# Shaping a minibinder against acylphosphatase

A tryptophan on a helix marks this site on acylphosphatase from Lactobacillaceae, with a loop phenylalanine and several basic side chains nearby. A 63-residue minibinder lays two helices across it.

Target sequence: MRAVTLQASGRVQGVGFRWATKVAADKCGVNGIVRNLMDGSVFIEAEGEDQRVQVFIDVIKQSPTDFGKVNKLIVNDVEPQNYHNFRITN

Starting binder: MLTEKERNRREARILLAKFAEFARLAEEDAKEEDEEQKEEQLQDAREAGEFVAREVKKILARN

Modelled complex:
């Protein structure tokens, strides 16, 4: 079990990034949340099997949508929250 | 050999096709979600559509 937070900066709001992140999370088999932050970045919590979490990070780094671009990605390991699904929260 | 105008139209059609596929997948993914999640997904899709519309307008206004 690995849990991370991700903060993605770039062209990541207003371009379908949150939904594409949810689709990627479901495909990778990770749970968590994604939401917009007021500074224009996107915040993600993701937890699951270690290898699945790493695949998910790689997908986000390359932008999960054709309309977005991730210029910076901050990754932090955190304690699991025990999510049962992946949701968009705002 | 394509003219600049023809290249711009092709680029705009490609971008519209990418959005159409995005919208189709968003609608399919939303089928099994609760109403709050459907609304969030729809809002995100609407924002993507507005972005695409602005980009198409820019492409077609070149020259």
């Amino acid at each position: 079990m690995r849990a991370v937070t991700l903060q993605a900066s770039g062209r990541v709001q207003g371009v379908g990034f949150r939904w594409a992140t949810k689709v990627a999370a479901d495909k990778c088999g990770v749970n968590g949340i994604v939401r917009n932050l007021m500074d224009g970045s996107v915040f993600i919590e993701a937890e699951g099997e270690d290898q699945r979490v790493q695949v998910f990070i790689d997908v986000i780094k390359q932008s999960p949508t054709d309309f977005g671009k991730v210029n910076k990605l901050i990754v932090n390991d955190v304690e699991p929250q025990n999510y049962h699904n992946f949701r968009i929260t705002n | 050999m394509l003219t600049e105008k023809e290249r711009n139209r092709r680029e705009a059609r490609i971008l519209l096709a990418k959005f159409a596929e995005f919208a189709r997948l968003a609608e399919e993914d939303a089928k099994e979600e609760d109403e709050e999640q459907k609304e969030e997904q729809l809002q995100d899709a609407r924002e993507a559509g507005e972005f695409v519309a602005r980009e198409v307008k820019k492409i077609l206004a070149r020259n």

Every structure and binding change here is a computer prediction, not an experimental observation. Each design makes one swap in the parent sequence, meaning the best binder so far.

## 1. Q37V

What does Q37V do in the binder's second helix? Computed binding goes down sharply. Glutamine rests against target K22, R87 and I88 and hydrogen-bonds to the I88 backbone, while the valine design cannot be placed reliably. Valine's short side chain cannot make that bond, which may explain the loss.

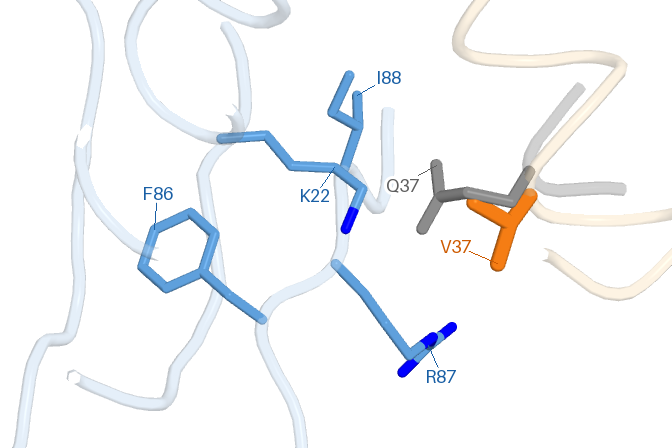
Q37V near target K22, R87 and I88, with the old side chain gray, the new one orange and target residues blue. Each close-up shows one of several predicted models, with close polar atoms joined by dashes; the text goes by what most predictions agree on, which may be fewer bonds.

## 2. F51G

How does F51G, farther along that helix, fare? It is expected to be a far weaker binder. The ring lies against target R11, V15 and F67, and without it the binding arrangement is uncertain. Glycine probably leaves a gap and may also loosen the helix.

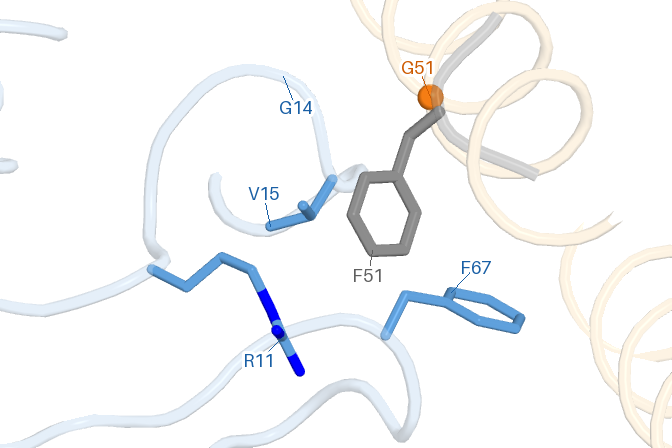
F51G beside target R11, V15 and F67.

## 3. Q41F

What follows from Q41F in the second helix? Computed binding goes up, and this becomes the parent sequence. Both side chains touch target W19, but an aromatic ring plausibly suits tryptophan's broad face better. Elsewhere, binder E40 gains a salt bridge to target R18, while target K22 loses its salt bridge with binder D29 and its contact with binder Q37.

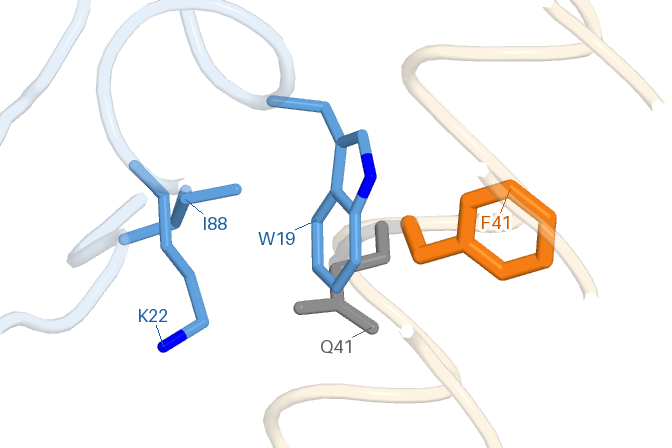
Q41F with target W19, K22 and I88.

## 4. F51D

Where does F51D lead? Computed binding falls steeply. Phenylalanine's contacts with target R11, V15 and F67 give way to a complex that cannot be modelled with confidence. A small, charged group seems poorly suited to the oily surface of V15 and F67.

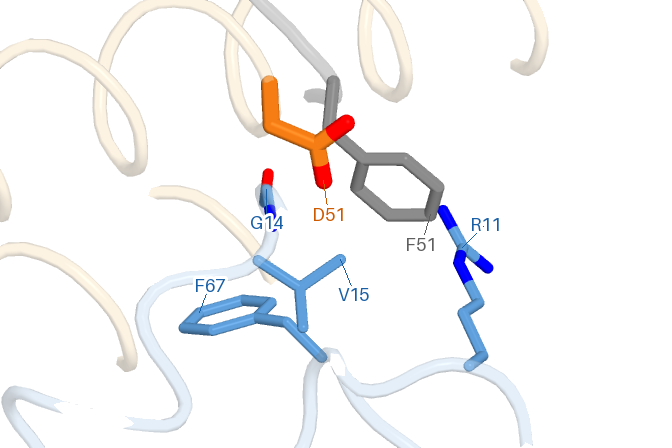
F51D near target R11, V15 and F67.

## 5. A26V

What is the effect of A26V in the first helix? The design is expected to be a stronger binder, so the swap joins Q41F in the parent sequence. Like alanine, valine touches target W19, and it probably fills the space more snugly. Binder L25 now also meets W19, binder D29 hydrogen-bonds to it, and binder F41 reaches target K22.

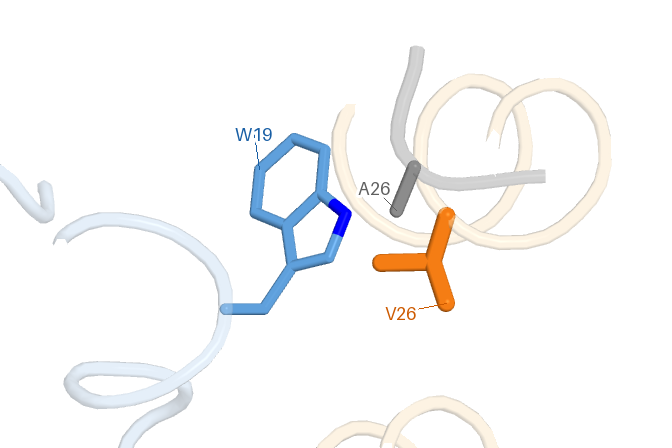
A26V against target W19.

## 6. K18G

How does K18G in the first helix turn out? Computed binding drops a long way. Lysine lies along target D66 and F67, whereas glycine only grazes F67. Lost packing and a more flexible helix are likely causes, and a new hydrogen bond from binder E40 to target N90 does not compensate.

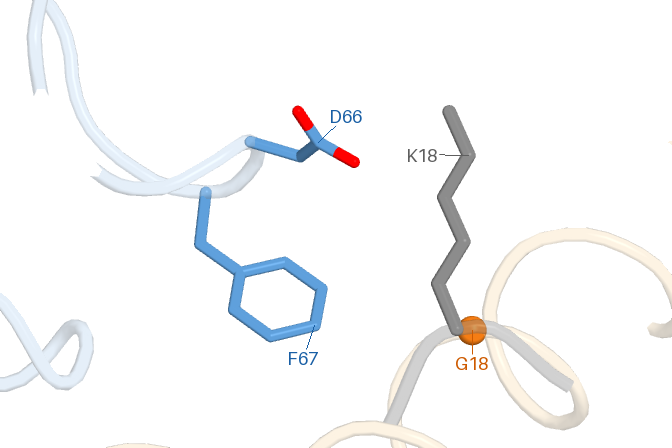
K18G beside target D66 and F67.

## 7. L15M

And L15M, a turn earlier? Computed binding holds about level, and the parent sequence keeps leucine. Leucine sits against target F67, which methionine hardly reaches, so this particular contact appears to have some slack.

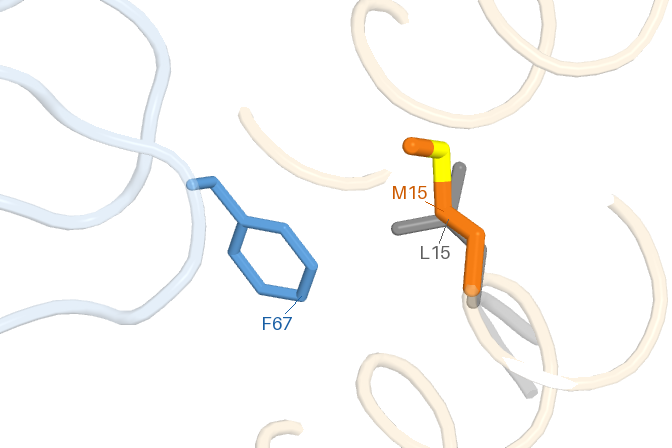
L15M next to target F67.

## 8. E33R

What happens with E33R, in the loop between the binder's helices? A much weaker binder is expected. Glutamate forms a salt bridge with target K22, but the arginine design has no dependable placement. Reversing the charge may cause repulsion from this basic part of the target.

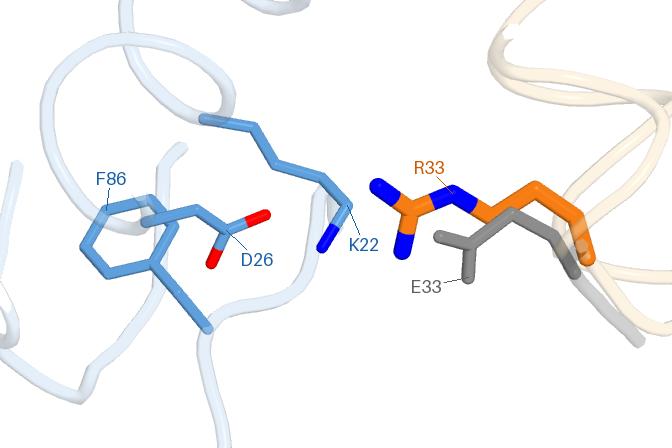
E33R, laid onto the earlier design's pose, near target K22, D26 and F86.

## 9. E47L

What does E47L bring to the second helix? Computed binding goes down markedly. Either residue touches target G14, so the local contact does not explain the result. Farther away, binder F22 and L25 lose touch with target W19 and binder D29 loses its hydrogen bond there, while binder A30 gains contact. This suggests an unfavorable shift in how the first helix sits.

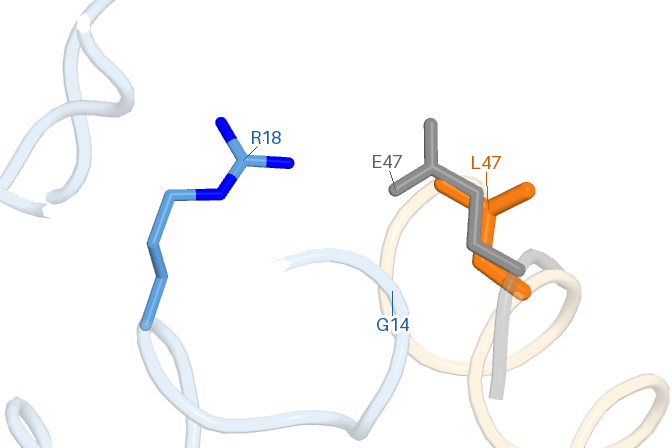
E47L with target G14 and R18.

## 10. E40L

How does E40L, on the same helix, compare? Computed binding rises, and the swap is carried forward with Q41F and A26V. Glutamate pairs with target R18 and touches I88, while leucine nestles against target I88 and N90. The salt bridge from binder E33 to target K22 also disappears. Nonpolar packing here seems to be worth more than the lost charge pairs.

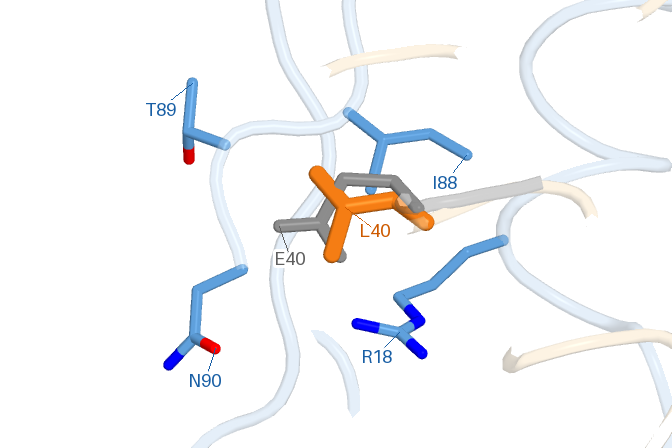
E40L among target R18, I88, T89 and N90.

## 11. V26F

What comes of V26F in the first helix? This design is expected to be a far weaker binder, so valine stays. The ring still touches target W19, but binder A48 loses its backbone hydrogen bond to target G14. Binder E33 regains its bridge to target K22 while nearing the like-charged target D26. Phenylalanine may be too bulky, nudging the binder out of position.

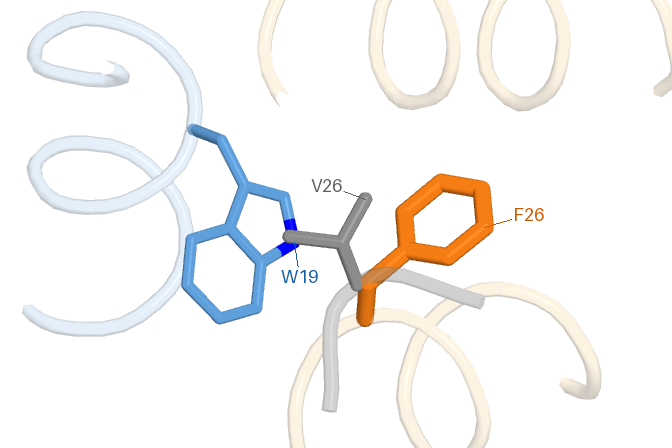
V26F against target W19.

## 12. T3S

Does T3S, near the binder's amino terminus, alter anything? Computed binding is essentially unchanged, and the swap is not kept. Neither residue makes lasting contact with the target from this loop.

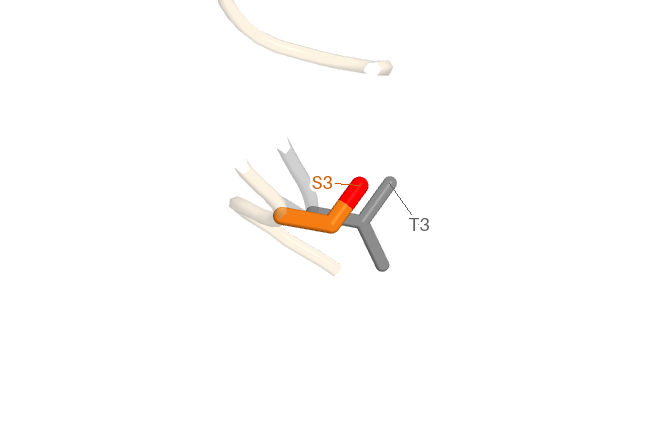
T3S, with no target residue close enough to draw.

## 13. E27R

What about E27R in the first helix? It is expected to bind about as well as the parent sequence, which stands. Neither glutamate nor arginine steadily engages the target, which probably explains why this charge reversal is tolerated.

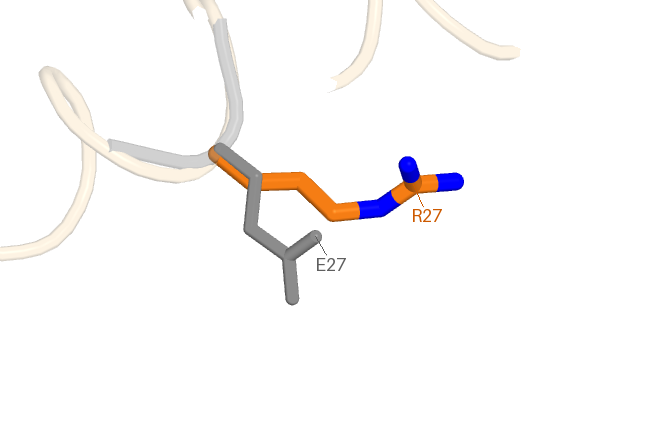
E27R, with no target residue near enough to show.

## 14. F51D

How does F51D behave in the current parent sequence? Computed binding again goes down sharply. This time aspartate forms a salt bridge with target R11 and touches V15, but phenylalanine's contact with target F67 is gone. Binder E33 also pairs with target K22 again. These charge pairs apparently cannot replace the ring's packing.

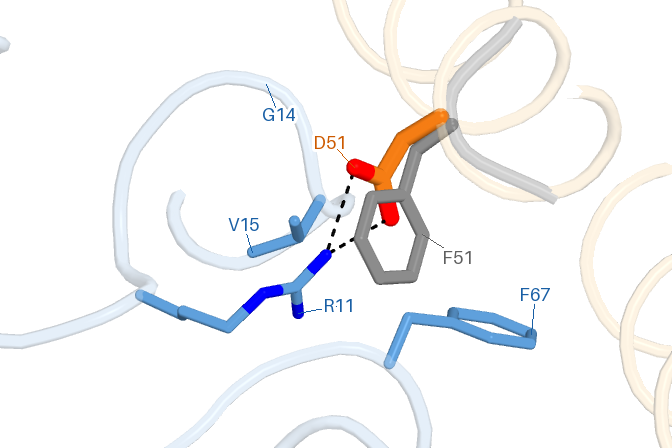
F51D beside target R11, G14, V15 and F67.

## 15. F41Y

What does F41Y do in the second helix? Computed binding stays about the same, and phenylalanine is retained. Tyrosine keeps the contacts with target W19 and I88 but drops the one with K22. The shared ring seems to be what counts, with no evident benefit from the hydroxyl.

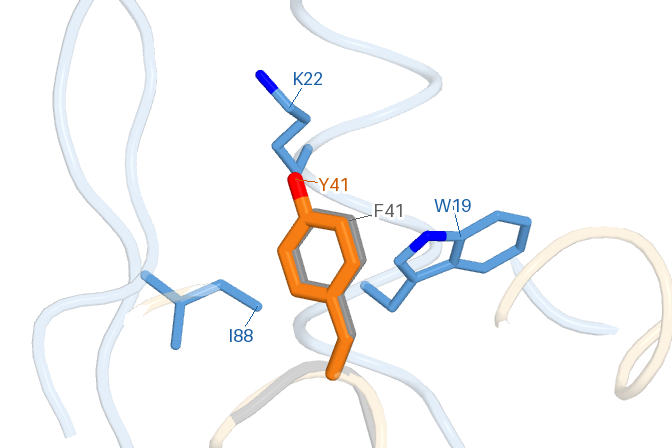
F41Y with target W19, K22 and I88.

## 16. K38A

How does K38A fare, early in the second helix? Computed binding scarcely moves, so the parent sequence is unchanged. Neither side chain has a persistent target contact. The salt bridge from binder E33 to target K22 returns without apparent gain.

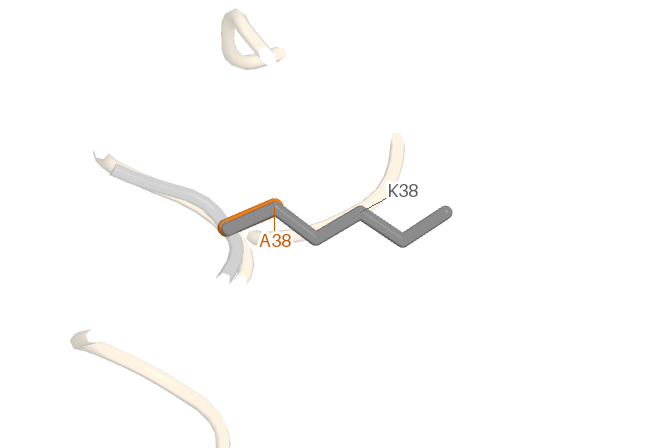
K38A, with no target residue within drawing range.

## What this target wants from a binder

The best design is the tenth, which carries A26V, E40L and Q41F. It has a confidently modelled interface and is expected to be a much stronger binder than the starting sequence.

Final binder: MLTEKERNRREARILLAKFAEFARLVEEDAKEEDEEQKELFLQDAREAGEFVAREVKKILARN

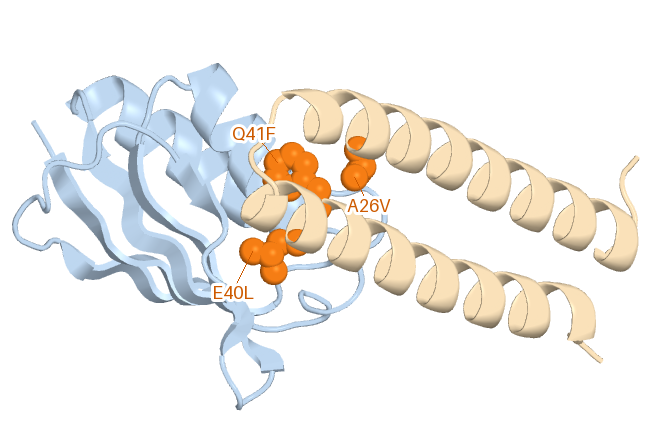
The whole final complex, with the target pale blue, the binder pale orange and the side chains that differ from the start as orange spheres.

The predictions favor well-fitted nonpolar packing around target W19 and I88. On the binder, that means an aromatic ring at 41, leucine rather than glutamate at 40, and valine at 26, where alanine seems too small and phenylalanine too large. Binder F22, L25 and D29 complete the surroundings of W19. Around target F67, the predictions favor keeping the binder's phenylalanine at 51 and long lysine at 18, while position 15 accepts leucine or methionine.

Among the binder's polar residues, they favor Q37, which hydrogen-bonds to the target backbone, over valine, and E47 over leucine. Binder D44 bonds with target R18 and W19, and binder D34 pairs with target R87, though no swap tests either.

For computed binding, the things to avoid are glycine at binder position 18 or 51, aspartate at 51, excess bulk at 26 and arginine at 33. A new salt bridge appears to be a poor trade for close packing on this surface.